The target is a fibroblast growth factor from Osteoglossocephalai.

Target sequence: MSEGDISVLPFPSASLDLSKEEPQKLTRLYSQKGGYHLRISLDGTVNGGRQENDPYGEKNIKAVSAGVVVIKGEASGRYLAMSKKGHLYGSQALTDECYFVEKYEENNYNTYRSQKYGWYVALKKNGQPKAGPDTHQGQKAIFFLPRSAVSQKEELSIH

Starting minibinder sequence: QEITKEELRAAIRDAVRDYREYGNPDDIAVKRALFYILQRYLGPGYSTTFIQQKAEELFEALQ

Co-folded model of the target and the binder:
């Protein structure tokens, strides 16, 4: 039962919902360096994994002000955080170490920079986190592509 | 500056037309155009991730 040829409808206006409510949408952060997805484990360990359906790679990312986000691991219930020594960890509580400046970069990737400390979230080629003081602009390790988790979808509607 | 739904539809239509007519092979360029169009419509209260995901969904719907 095929529907008609969609080449006549290049504009998907009927199925796009652009309501201004930000829906709950799970996201995986794909590292440009090494191809890992960022993981926040139950015990607070932050590192990279390559398994596409890893529940610890699924995150809820919410804006708390313009350009600033909180990143919560869905399965772990922990917030991505950076310590004063620049180490990434999963925090049980929402603290001032959990705020990240999210910037859209020219390569369609994002960078995440600790609001408190100014260092970047990064993974090394082996999937281990790179300490904040070793991070700087231009490294592949700081670029993450947000990917939708393999689930349903938020219908996008233009009305 | 914010735009209306009608302006959004027109901007999307123009971007898709330009992609198709001028043979821009760089999917990144099209997705960036969609990103900024959506950002202007949605305003400052949305994460970059959310806007990117909407732009990606729109791009895929147009393939």
């Amino acid at each position: 039962m095929s529907e008609g040829d969609i080449s006549v409808l290049p504009f998907p206006s009927a199925s796009l919902d652009l309501s201004k409510e930000e829906p709950q949408k799970l996201t995986r952060l794909y590292s440009q360096k090494g191809g890992y997805h960022l993981r926040i484990s139950l015990d607070g360990t932050v590192n990279g994994g390559r398994q596409e359906n890893d529940p610890y790679g699924e995150k809820n990312i919410k804006a708390v002000s313009a350009g600033v986000v909180v990143i919560k691991g869905e399965a772990s219930g922990r917030y991505l955080a950076m310590s004063k020594k620049g180490h990434l960890y999963g925090s049980q509580a929402l603290t001032d170490e959990c705020y990240f400046v999210e910037k859209y970069e020219e390569n369609n990737y994002n960078t995440y920079r600790s609001q408190k400390y100014g260092w970047y979230v990064a993974l090394k080629k082996n999937g281990q986190p790179k300490a904040g003081p070793d991070t700087h602009q231009g490294q592949k390790a700081i670029f993450f592509l947000p990917r939708s988790a393999v689930s349903q979808k938020e219908e996008l509607s233009i009305h | 500056q914010e735009i209306t739904k009608e302006e959004l539809r027109a901007a999307i239509r123009d971007a898709v037309r330009d992609y198709r007519e001028y043979g821009n092979p760089d999917d990144i360029a099209v997705k960036r155009a969609l990103f900024y169009i959506l950002q202007r419509y949605l305003g400052p209260g949305y994460s970059t991730t959310f806007i990117q995901q909407k732009a990606e969904e729109l791009f895929e719907a147009l393939q």

Every structure and every effect on binding described here is a computed prediction, and none is measured in an experiment.

## Mutant 1: R20->M

R20, in the binder's first helix, has no lasting contact with the target. With methionine there, the modelled interface is essentially unchanged. M20 finds no partner either, and the loss of contacts elsewhere, with target P12, L18 and K25, carries no evident cost. The starting design remains the running best.

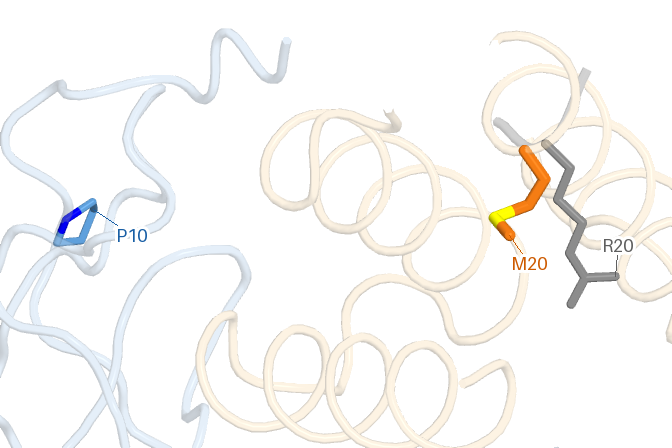
R20->M near target P10, with the old side chain gray, the new one orange and target residues blue. The close-ups each come from a single predicted structure, whose polar contacts are dashed; only those that persist from model to model count as bonds in the text.

## Mutant 2: F35->A and S47->Y

F35 in the binder's second helix rests against target Y104, and S47 in the following loop hydrogen-bonds to target E22. The modelled interface deteriorates sharply, and the pair is discarded. No reliable pose emerges. Losing an aromatic contact or crowding the loop could each be responsible.

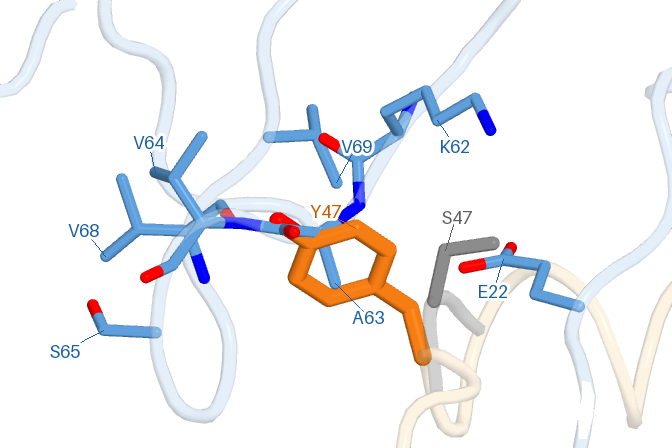
S47->Y, superposed on the earlier pose, with target E22, K62 to S65, V68 and V69.

## Mutant 3: Q53->F

Q53, in the binder's third helix, touches target K25 and hydrogen-bonds to target T27. The modelled interface improves, making this mutant the running best. F53 lies across target K25, T27, P146, R147 and S148. Covering the proline and the carbon-rich parts of its neighbours probably outweighs both the lost hydrogen bond and binder T49's lost contacts with target T27 and I61.

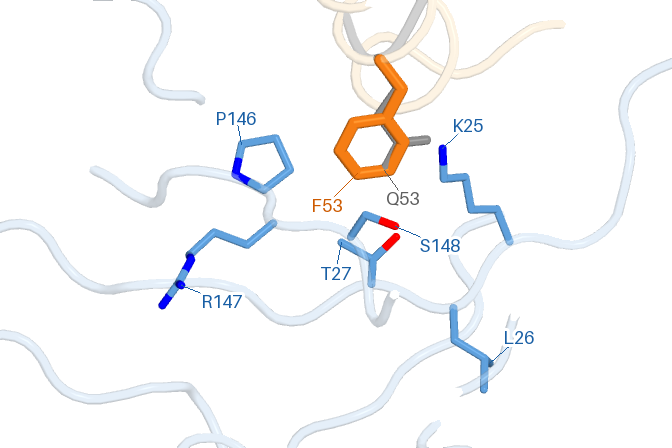
Q53->F with target K25 to T27 and P146 to S148.

## Mutant 4: F35->Y

This mutation adds a hydroxyl to the binder ring that meets target Y104. The modelled interface holds steady, and F35 stays. Tyrosine keeps the same partner, which suggests that the ring does the work and the hydroxyl adds little.

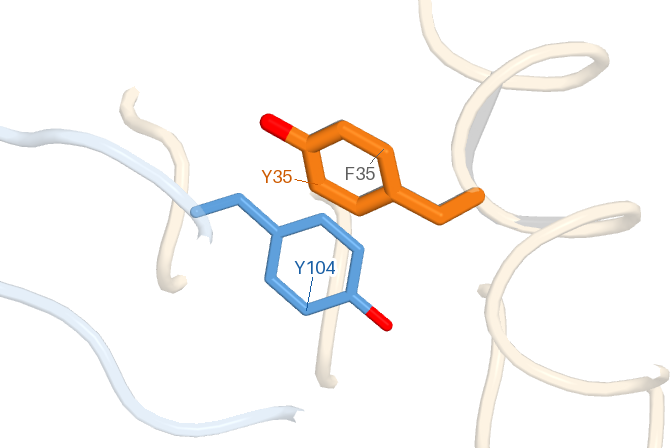
F35->Y beside target Y104.

## Mutant 5: E6->A and R32->K

E6 in the binder's first helix has no regular partner, while R32 in the second lies against target Y104 and E106 and hydrogen-bonds to the backbone of target E105. The modelled interface is about as good as before, so neither mutation is kept. A6 stays free, and K32 forms a salt bridge with target E106 that may offset arginine's lost contacts.

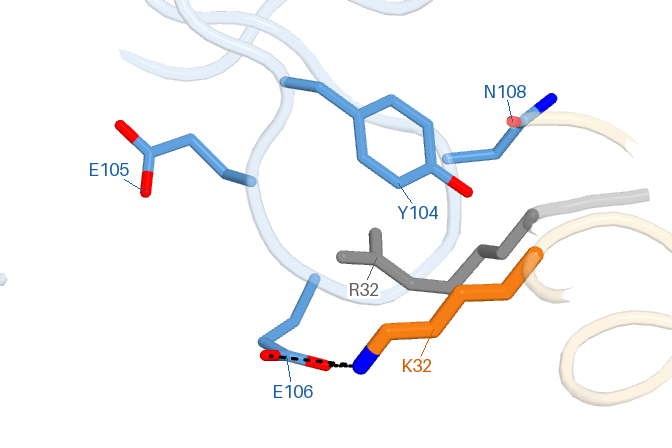
R32->K with target Y104, E105, E106 and N108.

## Mutant 6: T49->L

T49, early in the binder's third helix, hydrogen-bonds to target E102 and Y112, bonds again to E102 through its backbone, and touches target P146. Leucine makes the modelled interface deteriorate severely and is rejected. The mutant cannot be placed with confidence, plausibly because a larger side chain with no hydroxyl cannot satisfy this polar site.

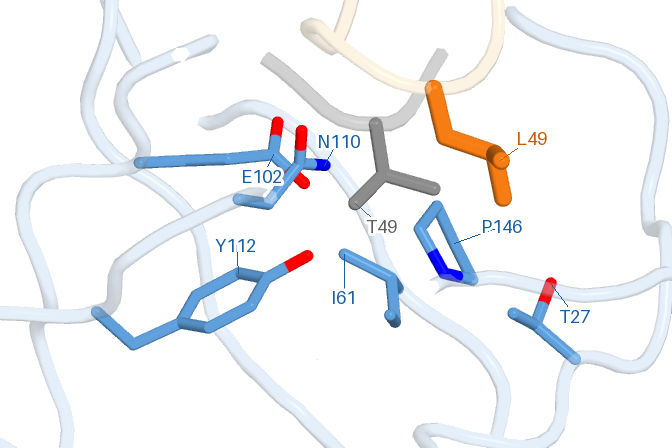
T49->L among target T27, I61, E102, N110, Y112 and P146.

## Mutant 7: E2->R and T48->A

Binder E2, near the N-terminus, only grazes target K20. T48 opens the third helix, contacting target E102 and Y104 and bonding to E102 through its backbone. The modelled interface improves, and both mutations join the running best.

A48 retains the bond and contact with target E102 but leaves Y104, while R2 has no steady partner. Binder L58 gains target F11, and binder Y41 loses a backbone bond to target K20. A small alanine may let the helix seat more easily, but neither mutation can be credited alone.

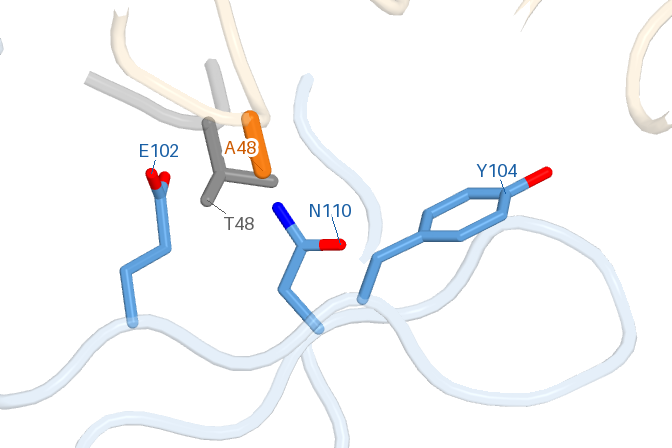
T48->A with target E102, Y104 and N110.

## Mutant 8: V30->F and L58->V

V30 in the binder's second helix makes no persistent contact, and L58 in the third leans on target F11. Here the modelled interface improves, and both mutations are carried forward. Neither new residue engages the target steadily. The binder shifts, bringing its A61 against target P10 and breaking the salt bridge from its E57 to target K25. These contacts do not explain the gain.

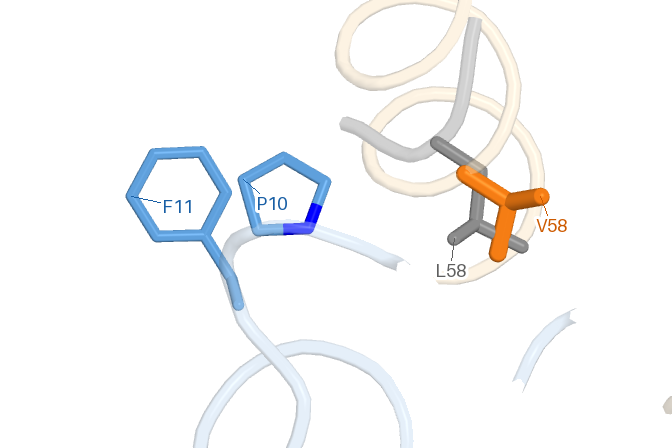
L58->V near target P10 and F11.

## Mutant 9: F53->T and K54->T

In the binder's third helix, F53 covers target T27 and P146 to S148, and K54 touches target L18. The modelled interface stays level, leaving the running best in place. In a shifted pose, both threonines hydrogen-bond to target K25, T54 meets target P12, and the binder's loop picks up target E22. New polar contacts may compensate for the missing ring.

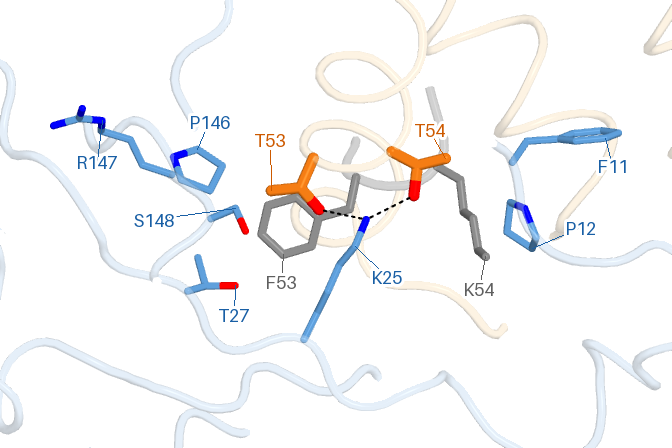
F53->T and K54->T with target F11, P12, K25, T27 and P146 to S148.

## Mutant 10: G45->D

G45, in the loop before the binder's third helix, brushes target A63. Aspartate leaves the modelled interface much as it was and is not adopted. The pose shifts and binder T49 reaches target I61, but D45 remains peripheral, probably with its charge in solvent.

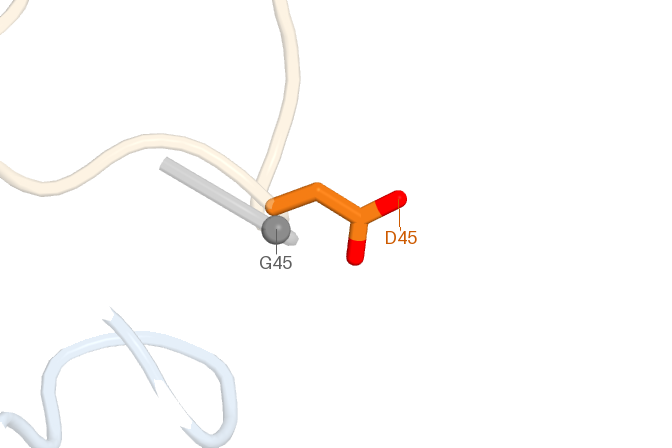
G45->D, with no target residue near enough to draw.

## Mutant 11: F35->Y and G45->E

Binder F35 sits against target Y104, and G45 skims target A63. There is no appreciable change in the modelled interface, and the running best stands. Both contacts persist, and binder E57 regains its salt bridge with target K25. The result fits the earlier tolerance of tyrosine and of an acidic loop residue.

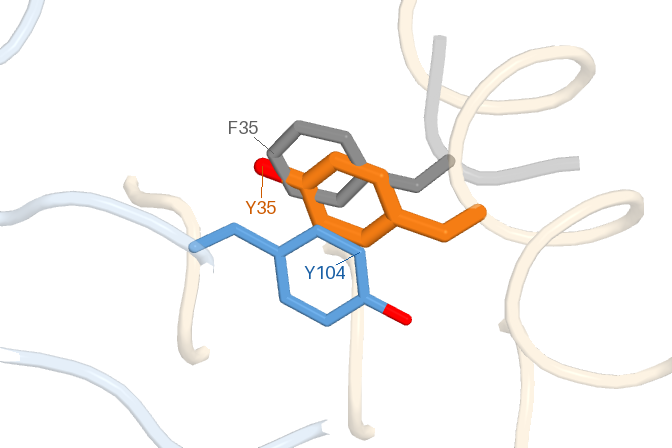
F35->Y next to target Y104.

## Mutant 12: Y41->V and P44->W

Y41, late in the binder's second helix, has marginal contact with target L18, and P44 in the loop rests on target A66. The modelled interface deteriorates greatly, so both mutations are dropped. V41 has no steady partner, W44 still meets target A66, and other contacts are both gained and lost. They offer no clear explanation, though the mutations may disturb the binder's turn from helix into loop.

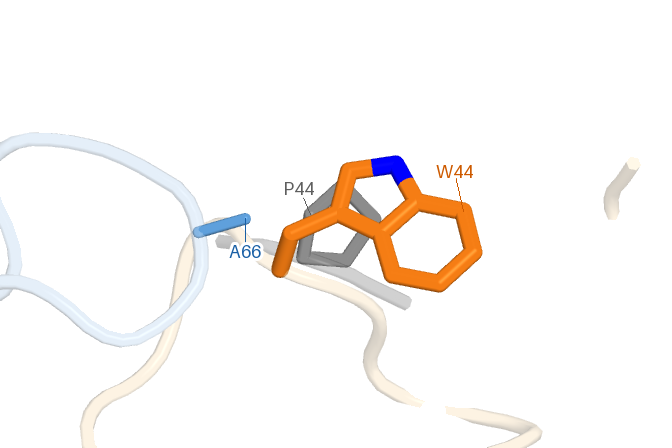
P44->W beside target A66.

## Mutant 13: R32->M and F35->I

Binder R32 and F35 both press against target Y104, and R32 forms a salt bridge with target E106. A large deterioration of the modelled interface follows, and neither mutation is kept. Both new residues still reach Y104, but the salt bridge is gone and the pose moves. Binder Y36 loses target Y104, and binder Q52 its bond to the backbone of target N108. Branched isoleucine may fit the tyrosine less well than a flat ring, although its effect is not isolated.

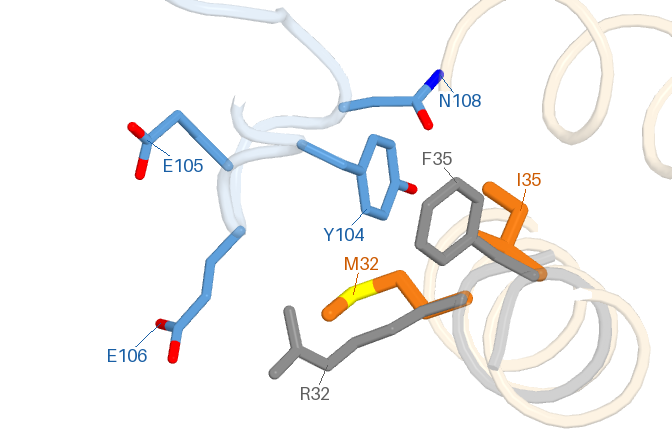
R32->M and F35->I with target Y104, E105, E106 and N108.

## Mutant 14: T49->W

Binder T49 hydrogen-bonds to target E102 and Y112 beside target P146. With tryptophan, the modelled interface deteriorates steeply, and threonine stays. In a displaced pose, W49 contacts target I61 and P146 and bonds to the I61 backbone, but the original hydrogen bonds vanish. As with leucine, bulk appears a poor substitute for a small, well-placed hydroxyl.

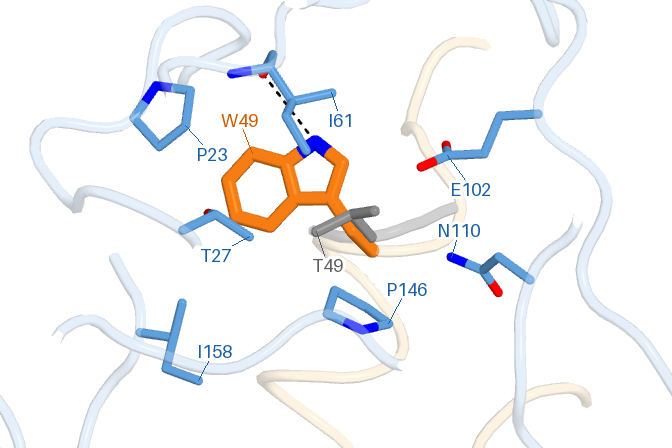
T49->W among target residues including T27, I61, E102 and P146.

## Mutant 15: R20->H and Y46->H

Binder R20 has no stable partner, and Y46 in the loop hydrogen-bonds to the backbone of target S19. The modelled interface is little affected, and the running best is retained. H20 stays free, H46 just reaches target A63, and the shifted binder trades target A66 for F11. The tyrosine's bond seems dispensable.

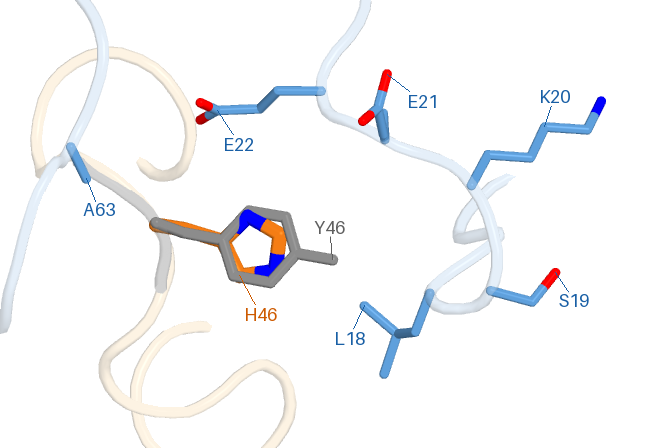
Y46->H with target L18 to E22 and A63.

## Mutant 16: Y41->F

Binder Y41 lies at the edge of target L18. Removing its hydroxyl makes no real difference to the modelled interface, so tyrosine remains. F41 settles more fully against the leucine, but binder A61 leaves target P10 as the pose adjusts, perhaps an even exchange.

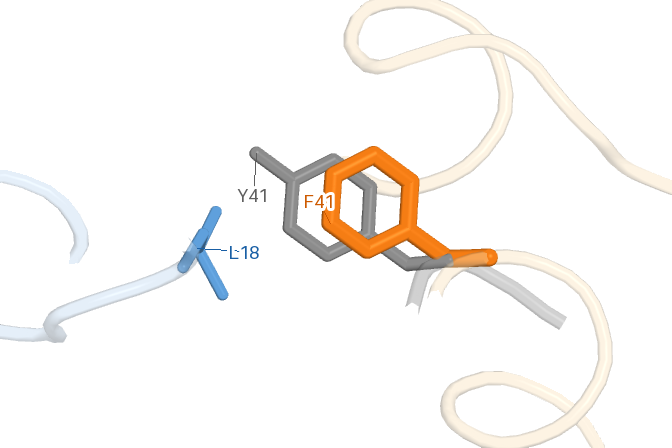
Y41->F beside target L18.

## Mutant 17: F35->I and S47->I

Binder F35 contacts target Y104, while S47 lightly touches target I61, A63, V69 and E102. The modelled interface deteriorates markedly, and the pair is set aside. I35 keeps Y104 and I47 fits against target I61 and V69, but the binder moves, losing contacts with target P10, L18 and A66. Bulk at 47 may lever it out of position, or the missing ring at 35 may be responsible.

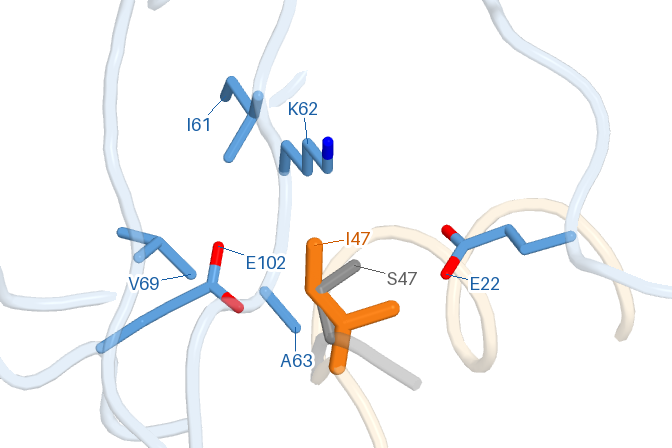
S47->I with target E22, I61 to A63, V69 and E102.

## Mutant 18: R13->N

R13 in the binder's first helix makes glancing contact with target G4 and I6. The modelled interface is practically the same, and the mutation is not retained. N13 has no steady partner, and a shift restores the salt bridge between binder E57 and target K25. The arginine probably contributes little.

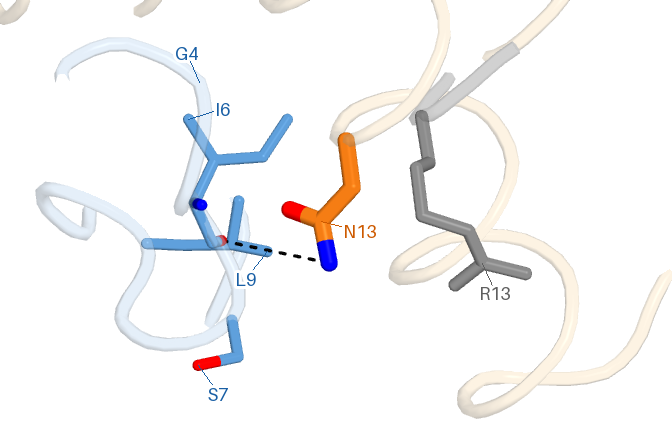
R13->N near target G4, I6, S7 and L9.

## Mutant 19: R32->V and F53->Y

Binder R32 engages target Y104 and E106, and F53 spans target T27 and P146 to S148. The modelled interface neither improves nor deteriorates appreciably, so the running best stands. V32 keeps Y104 without the salt bridge, while Y53 hydrogen-bonds to target T27 and touches target K25, R147 and S148. The repositioned binder gains contacts with target N108 and loses P10 and A66. A positive charge at 32 thus appears replaceable, at least in this combination.

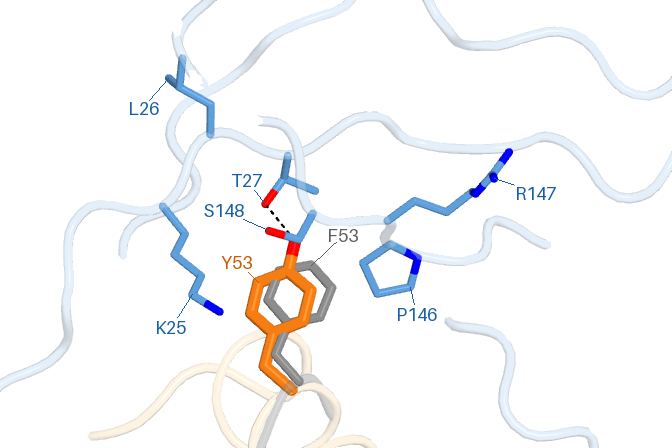
F53->Y with target K25 to T27 and P146 to S148.

## What the target asks of a binder

The overall best is mutant 8, which carries E2->R, V30->F, T48->A, Q53->F and L58->V. Its modelled interface is confidently predicted and far better than the starting one.

Final sequence: QRITKEELRAAIRDAVRDYREYGNPDDIAFKRALFYILQRYLGPGYSATFIQFKAEEVFEALQ

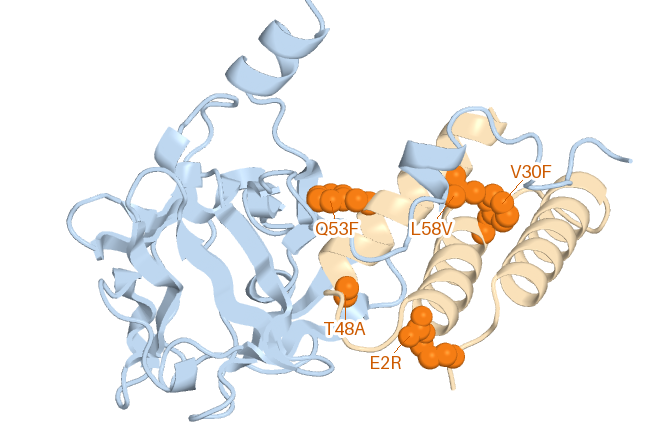
The final complex, with the target pale blue, the binder pale orange and side chains that differ from the start as orange spheres.

The predictions favor a binder anchored by the start of its third helix. The backbones of binder A48 and T49 bond to target E102, and the small, polar T49 side chain bonds to target E102 and Y112. Binder Q52, never varied, adds hydrogen bonds to target N108 and N110. At binder position 53, phenylalanine over target T27 and P146 to S148 gives the only gain traceable to one mutation, although tyrosine and threonine keep pace when paired with other changes.

Binder R32, F35 and Y36 gather around target Y104. Position 35 appears to prefer an aromatic ring, either phenylalanine or tyrosine, whereas 32 accepts lysine or valine in the combinations tried. Either ring also serves at binder position 41, near target L18, and binder positions 13, 20, 45 and 46 tolerate the substitutions tested.

The predictions weigh most clearly against large hydrophobic residues at binder position 49. They also disfavor losing the ring at 35, adding bulk at 47, and combining Y41->V with P44->W, though those cautions rest on double mutants alone.